Reading a minibinder's interface, variant by variant

The target is the TNase-like domain of Staphylococcal nuclease domain-containing protein 1 from Schizosaccharomyces pombe.

Target sequence: KKLNGIVETIRNGDQVRVRLFLSPKQHQLVTISLAGVRCPRSTFTATSPEQTSSEQEPCGDEAKQFVVTRLLQRNVVIELLDLAPNGVSFLGNVLHPAGNIATFLLSSGLGRVADNHISALGPETMQSLRTIERKAKISRLGIWKN

Starting binder sequence: LSLEGWIRLIQAQAATIRALGGRDEDDPDEAELAAIARIMRAVRRELRAGRTRNAVRVRRRLLREYRRERQ

Computed backbone of the complex, before any changes:
Amino acid sequence: KKLNGIVETIRNGDQVRVRLFLSPKQHQLVTISLAGVRCPRSTFTATSPEQTSSEQEPCGDEAKQFVVTRLLQRNVVIELLDLAPNGVSFLGNVLHPAGNIATFLLSSGLGRVADNHISALGPETMQSLRTIERKAKISRLGIWKN
Amino acid sequence: LSLEGWIRLIQAQAATIRALGGRDEDDPDEAELAAIARIMRAVRRELRAGRTRNAVRVRRRLLREYRRERQ
């Protein structure tokens, strides 16, 4: 299902907080985990919903900045897929007019395919994402630079 | 889930977070995160089965149980 929203906060390259418009008179701020992609952790920011370490990982700040530049304070369409594995965010696609941000993160080498999202995305979509990831690996982009 | 089911699930999460501390910007602590996750999975289960009234009932019951255990 798709809902319009405005991106208010970028936590990491793969987690954004979006004010969803539920109806003409109702809105709700939620955390969206990007379907199909896992980005490296950035420098200290808000704690993740899983309460894992917030230590910086290589390319974490780059992935976050990539998303900030393109989505912060922008109108997006959110395609809701499921409750995320952590149970406190929602797994979804974040659609900008240029396309799905998860796809651009992968093609830029700023994220890895999240294998545990296959039940939400299905095998065909997952294979498509792996092909994009492989191209970034071959081109030695971002994470894959060695 | 239908659109109505998604809206109910989103609203249930917001209500649960408010009941535990009313913080929009702060992350819940580890125990609160586990409780929210447990409640949200139960609510989603009931909404998937079309049992909307039971989704409300189960959310309230699990929240009450969590608060009792915090004593």
């Amino acid at each position: 299902k798709k809902l319009n929203g405005i991106v208010e906060t970028i936590r990491n390259g793969d987690q954004v907080r979006v004010r969803l418009f539920l109806s003409p008179k109702q809105h709700q701020l939620v955390t969206i985990s990007l379907a199909g992609v896992r980005c490296p952790r950035s420098t200290f920011t808000a704690t993740s919903p899983e309460q894992t370490s917030s230590e910086q990982e290589p390319c974490g700040d780059e992935a976050k900045q990539f998303v900030v530049t393109r989505l912060l304070q922008r109108n997006v369409v959110i395609e809701l897929l499921d409750l995320a594995p952590n149970g406190v965010s929602f797994l979804g696609n974040v659609l900008h007019p240029a396309g799905n941000i998860a796809t651009f993160l992968l093609s830029s080498g700023l994220g890895r395919v999240a294998d545990n999202h296959i039940s939400a995305l299905g095998p065909e979509t997952m294979q498509s994402l792996r092909t994009i990831e492989r191209k970034a690996k071959i081109s030695r982009l971002g994470i894959w630079k060695n | 889930l239908s659109l109505e089911g998604w809206i109910r699930l989103i609203q249930a999460q917001a209500a649960t977070i408010r009941a535990l501390g009313g913080r929009d910007e702060d992350d819940p602590d580890e125990a609160e995160l586990a409780a929210i996750a447990r409640i949200m999975r139960a609510v989603r289960r009931e909404l998937r089965a079309g049992r909307t009234r039971n989704a409300v009932r189960v959310r309230r019951r699990l929240l009450r149980e969590y608060r009792r255990e915090r004593q």

All structures and binding outcomes here are computed predictions, untested by experiment.

Could Arg44 to Met, in the binder's second helix, cost the starting design some grip? No, the predicted grip stays about the same. Methionine still lies against target Leu83, but the salt bridges from binder positions 44 and 48 to target Asp82 both disappear, suggesting that they are dispensable here. The starting design remains the parent, the best design so far, from which each variant is made.

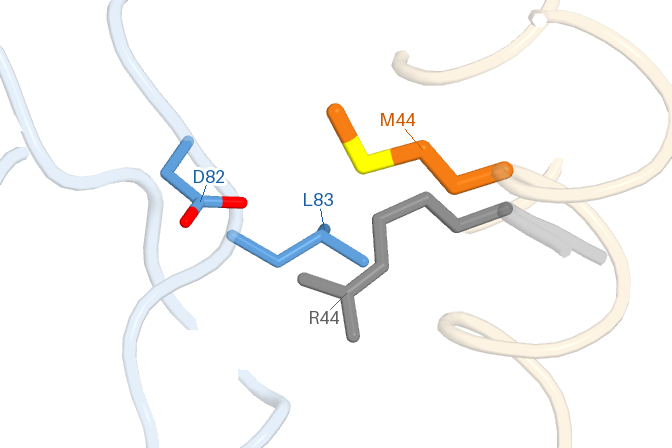
Arg44 to Met, with the old side chain in gray, the new one in orange, and target Asp82 and Leu83 in blue. Throughout, dashed lines are the polar contacts of just the one model drawn; the description keeps to bonds found in a majority of the models.

If Ile36, in the same helix, were changed to Val, would the binder lose grip? No, its modelled grip is much as before, and the parent stays. Valine is one carbon smaller yet still reaches target Val88, which may be all this hydrophobic contact requires.

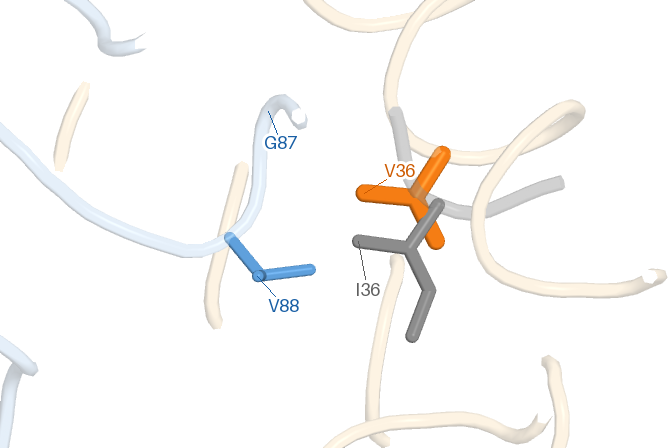
Ile36 to Val beside target Gly87 and Val88.

Does combining Asp29 to Ser, Ile36 to Val and Asn54 to Arg leave binding intact? No, predicted binding is impaired, and the variant is dropped. Binder Val36 still meets target Val88, while positions 29, in the loop, and 54, in the third helix, have no lasting target contact before or after. Since valine alone is tolerated, the direct contacts do not explain the decline.

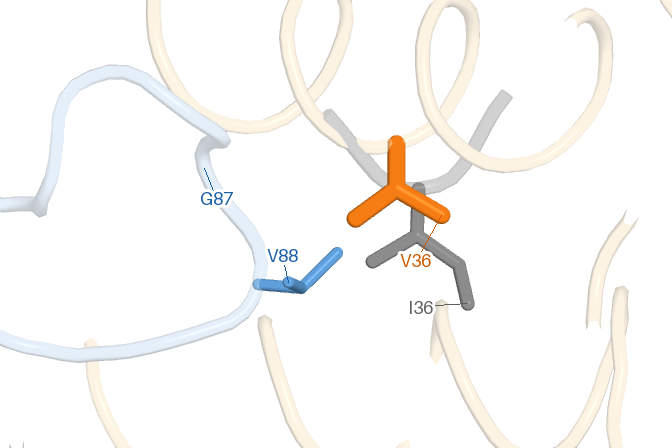
Ile36 to Val, one of this variant's substitutions, near target Gly87 and Val88.

Could Ile10 to Tyr, in the first helix, loosen the binder's hold? Yes, the predicted hold is far weaker, so isoleucine stays. It nestles among target Leu22, Gln28 and Phe90. Tyrosine gives up Leu22, reaches target Leu29 and Val30, and hydrogen bonds to the Leu29 backbone. Binder Gln11 and Ala14 also lose contacts, suggesting that the bulky ring disturbs how the helix sits.

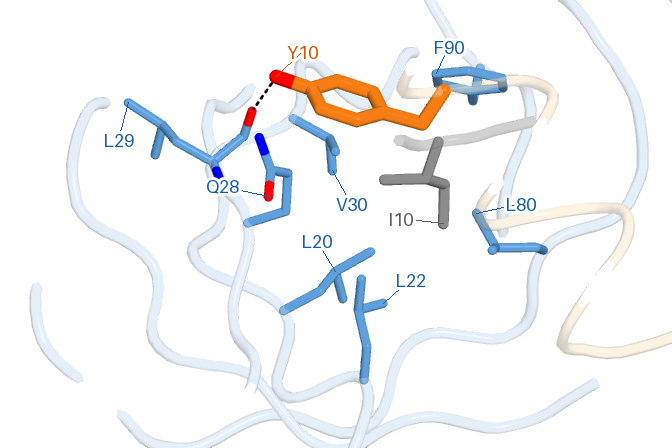
Ile10 to Tyr among target Leu22, Gln28, Leu29, Val30 and Phe90.

If Gln13 to Leu were made in the first helix, would grip suffer? No, the computed grip tightens slightly, and this variant becomes the parent. Glutamine touches target Phe90 and hydrogen bonds to the backbone of target Val88. Leucine gives up that bond and rests against both residues, whose nonpolar side chains plausibly suit it.

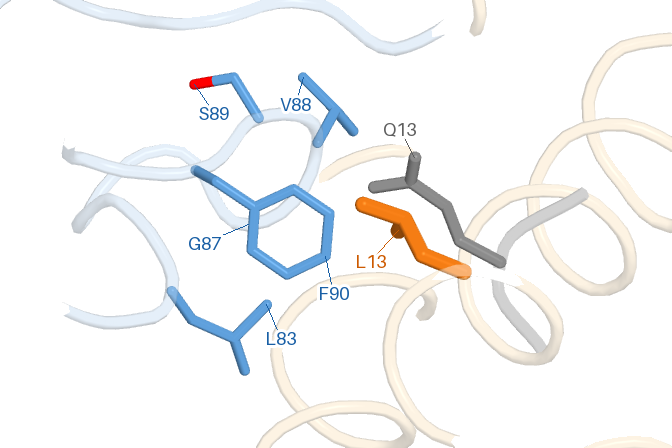
Gln13 to Leu beside target Val88 and Phe90.

Do Ile10 to Val, Asp27 to Gln, Ile36 to Ser and Arg44 to Trp together leave binding intact? Yes, predicted binding is essentially untouched, and the parent is retained. Val10 keeps isoleucine's partners and adds target Leu20, while Ser36 trades target Val88 for a hydrogen bond to the backbone of target Gly87. In the loop, Gln27 lets go of target Thr47. Trp44 stays on target Leu83, but both salt bridges to target Asp82 vanish. Gains and losses may cancel.

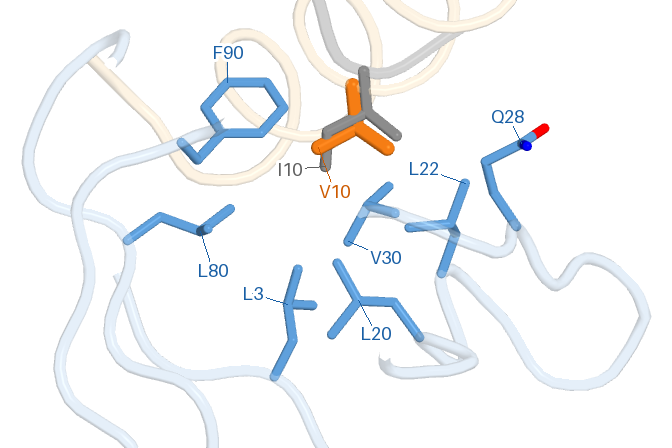
Ile10 to Val among target Leu20, Leu22, Gln28 and Phe90.

Could Trp6 to Gln with Ile36 to Val cost some grip? Yes, the predicted grip loosens slightly, and the pair is set aside. From the first helix, tryptophan spreads across target Lys1, Leu80, Leu81, Asp82 and Phe90. Glutamine covers only Leu80 and Phe90, though it hydrogen bonds to the backbones of Leu80 and Leu81. Val36 keeps target Val88. The smaller footprint might matter, but this variant does not isolate it.

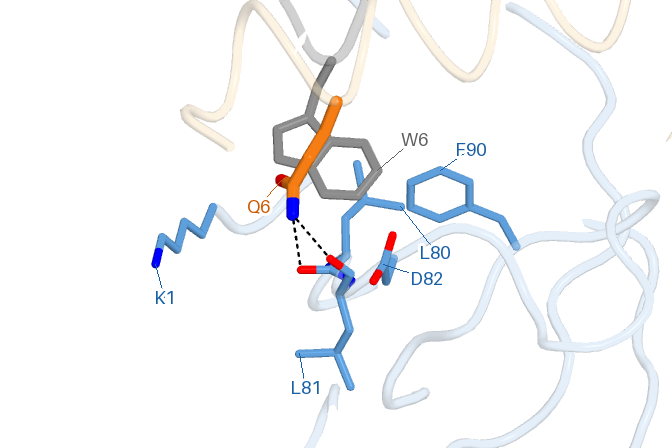
Trp6 to Gln near target Lys1, Leu80, Leu81, Asp82 and Phe90.

If a variant carried Gln11 to Leu, Asp24 to Thr, Glu30 to Pro and Met40 to Ser, would it lose grip? No, its modelled grip is slightly tighter, and all four pass into the new parent. Leu11, in the first helix, keeps target Leu22 and adds target Gln28. Ser40, in the second, keeps target Leu83 and adds a hydrogen bond to the backbone of target Gly87. Binder positions 24 and 30 make no persistent contact in either form. The added contacts are plausible contributors, though no single substitution can take the credit.

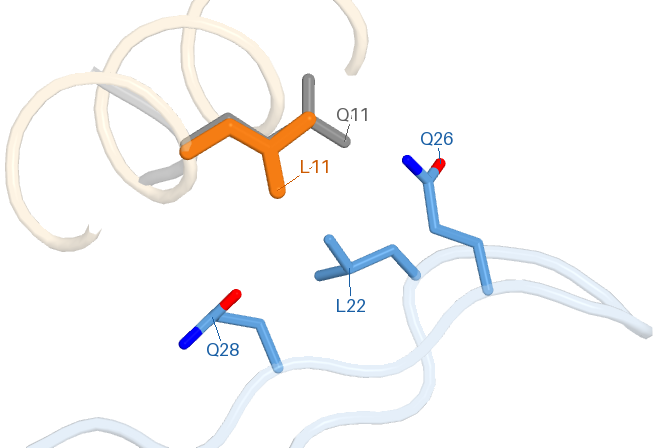
Gln11 to Leu beside target Leu22, Gln26 and Gln28.

Does binding come through Arg23 to Asp, Ile36 to Leu, Arg44 to Gly and Arg48 to Asn intact? No, it is predicted to weaken, so the parent stands. Loop position 23 stays off the target, and Leu36 still meets target Val88. Gly44 and Asn48, however, abandon target Asp82, and binder positions 40 and 44 both lose target Leu83. That lost packing, or glycine's tendency to destabilize helices, may contribute.

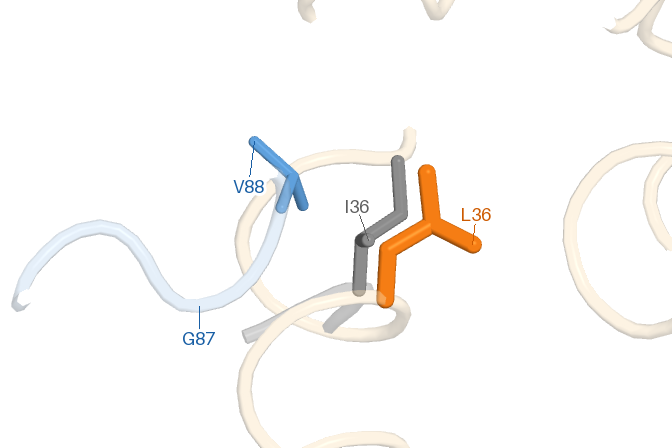
Ile36 to Leu near target Gly87 and Val88.

Could Arg23 to Gln alone cost the binder some hold? No, the computed hold is about the same, and the parent is kept. Neither side chain engages the target steadily, which probably explains the indifference.

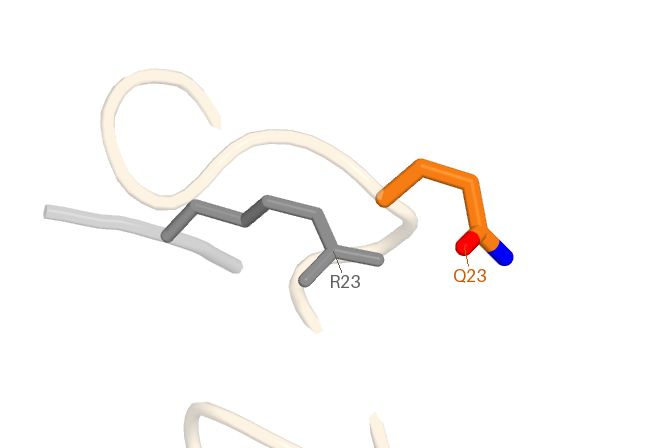
Arg23 to Gln, with the old binder laid onto the new pose and no target residue near enough to draw.

If Ile10 to Ser, Ile17 to Glu, Ile36 to Trp and Arg44 to Tyr were combined, would grip be lost? Yes, the predicted grip loosens, and none is carried forward. Ser10 retains target Leu22 but loses target Gln28 and Phe90, and Glu17 gives up a glancing contact with target Val88. Trp36 still meets Val88, while Tyr44 touches target Leu83 and hydrogen bonds to target Asp82. A small polar residue in position 10's largely hydrophobic site is one possible cause.

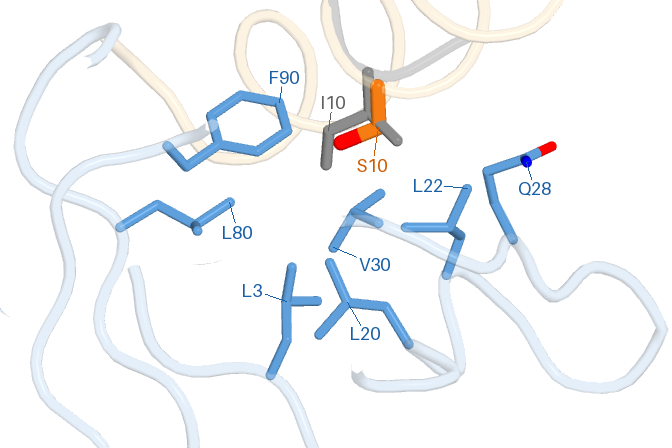
Ile10 to Ser among target Leu22, Gln28 and Phe90.

Does Trp6 to Gln, joined by Pro28 to Leu and Val56 to Glu, leave binding intact? Yes, and predicted binding improves, making this the parent. Gln6 again exchanges tryptophan's broad coverage for hydrogen bonds to the backbones of target Leu80 and Leu81. Binder Ile10 shifts from target Leu22 and Gln28 to Val30 and Leu80. Binder positions 28, in the loop, and 56, in the third helix, have no stable target partner before or after. Because Gln6 also appears in a slightly poorer variant, its contacts alone cannot explain the gain.

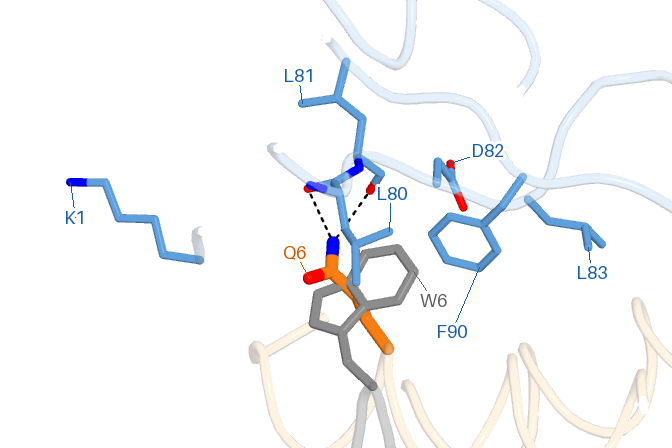
Trp6 to Gln beside target Leu80, Leu81 and Phe90.

Could Leu11 to Gln, Leu13 to Lys, Arg44 to Leu and Arg67 to Gln weaken the grip? No, the modelled grip holds about level, and the parent stays. Gln11 swaps its packing for a hydrogen bond to target Gln26. Lys13 lies along target Val88 and Phe90 and bonds to the Val88 backbone, its long chain perhaps standing in for leucine. Leu44 touches target Asp82 and Leu83 without a salt bridge, and position 67, in the third helix, remains unengaged.

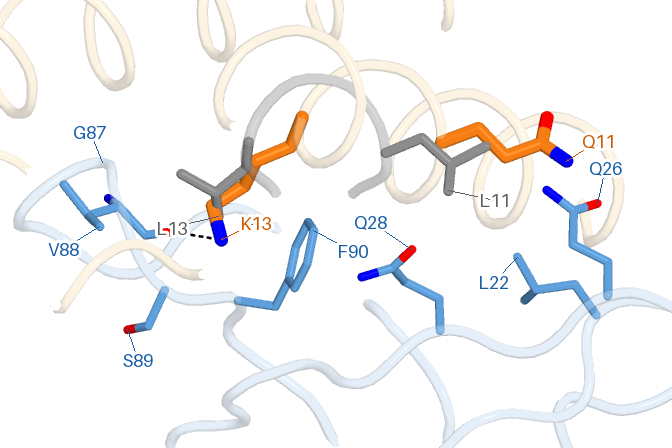
Leu13 to Lys and Leu11 to Gln near target Leu22, Gln26, Val88 and Phe90.

If Ile36 to Asn and Arg44 to Val were made together, would the binder lose grip? Yes, its predicted grip slackens slightly, so both are left behind. Asn36 only grazes target Gly87 and Val88, where isoleucine sits against Val88. Val44 keeps target Leu83 but loses the salt bridge. Since other variants tolerate that loss, the thinner contact at Val88 is a reasonable suspect.

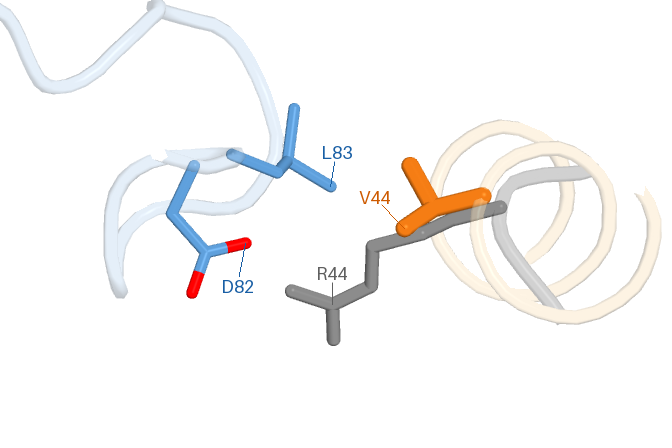
Arg44 to Val beside target Asp82 and Leu83.

Does pairing Ile36 to Val with Arg44 to Leu leave binding intact? Yes, and computed binding improves slightly, so both are kept. Val36 holds target Val88, and Leu44 holds target Leu83 while giving up its salt bridge. Elsewhere, binder Leu9 gains Leu83 and binder Ile10 regains target Leu22 and Gln28. Better nonpolar fit across both helices may be responsible, though neither substitution is isolated in this parent.

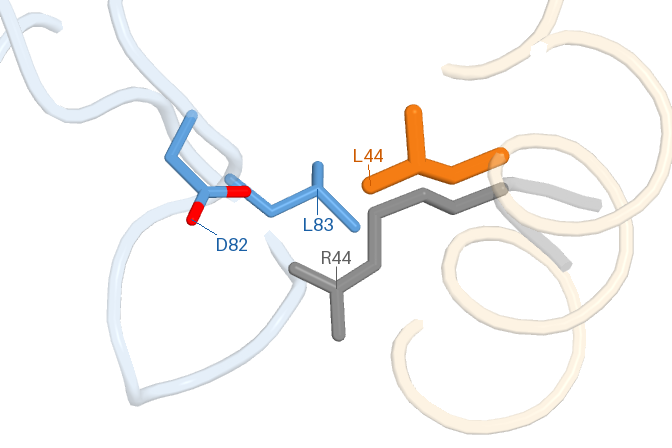
Arg44 to Leu beside target Asp82 and Leu83.

This last variant is the best overall, with a confidently modelled interface and far better predicted binding than the start.

Final binder sequence: LSLEGQIRLILALAATIRALGGRTEDDLDPAELAAVARISRAVLRELRAGRTRNAERVRRRLLREYRRERQ

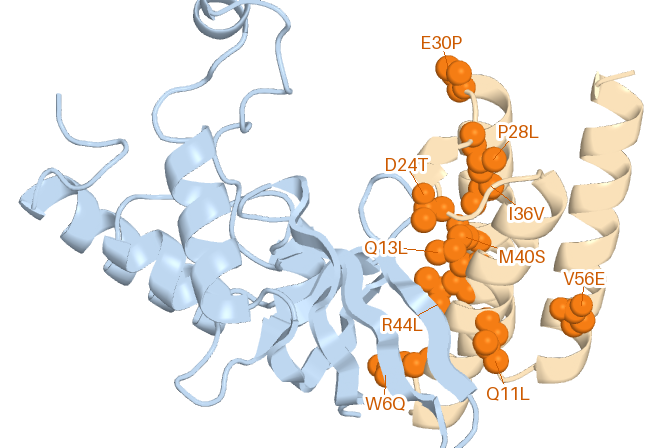
The final complex, with the target in pale blue, the binder in pale orange, and side chains that differ from the start as orange spheres.

The predictions favor a first helix that lays aliphatic side chains across target Leu22, Leu80, Leu83, Val88 and Phe90, using binder Ile7, Leu9, Ile10, Leu11 and Leu13. Position 10 suits isoleucine and appears to accept valine, while leucine slightly outdoes glutamine at 13. Position 6 can offer tryptophan's broad packing or glutamine's bonding to the target backbone, with the preference apparently depending on the rest of the sequence.

On the second helix, they favor a compact hydrophobic residue at 36 against target Val88 and a side chain at 44 that reaches target Leu83, with no need for charge. In the best model, binder Ser40 and Arg41 bond to the backbones of target Gly87 and Pro85, and binder Arg48 pairs with target Asp82. The binder's acidic loop residues Glu25 and Asp26 pair with target Arg11 and Arg17, although no variant tests them.

The clearest thing to avoid is the bulk of tyrosine at 10. Less certainly, because they come with other substitutions, the predictions also disfavor serine at 10, asparagine at 36, and stripping the contacts from 44 and 48 together.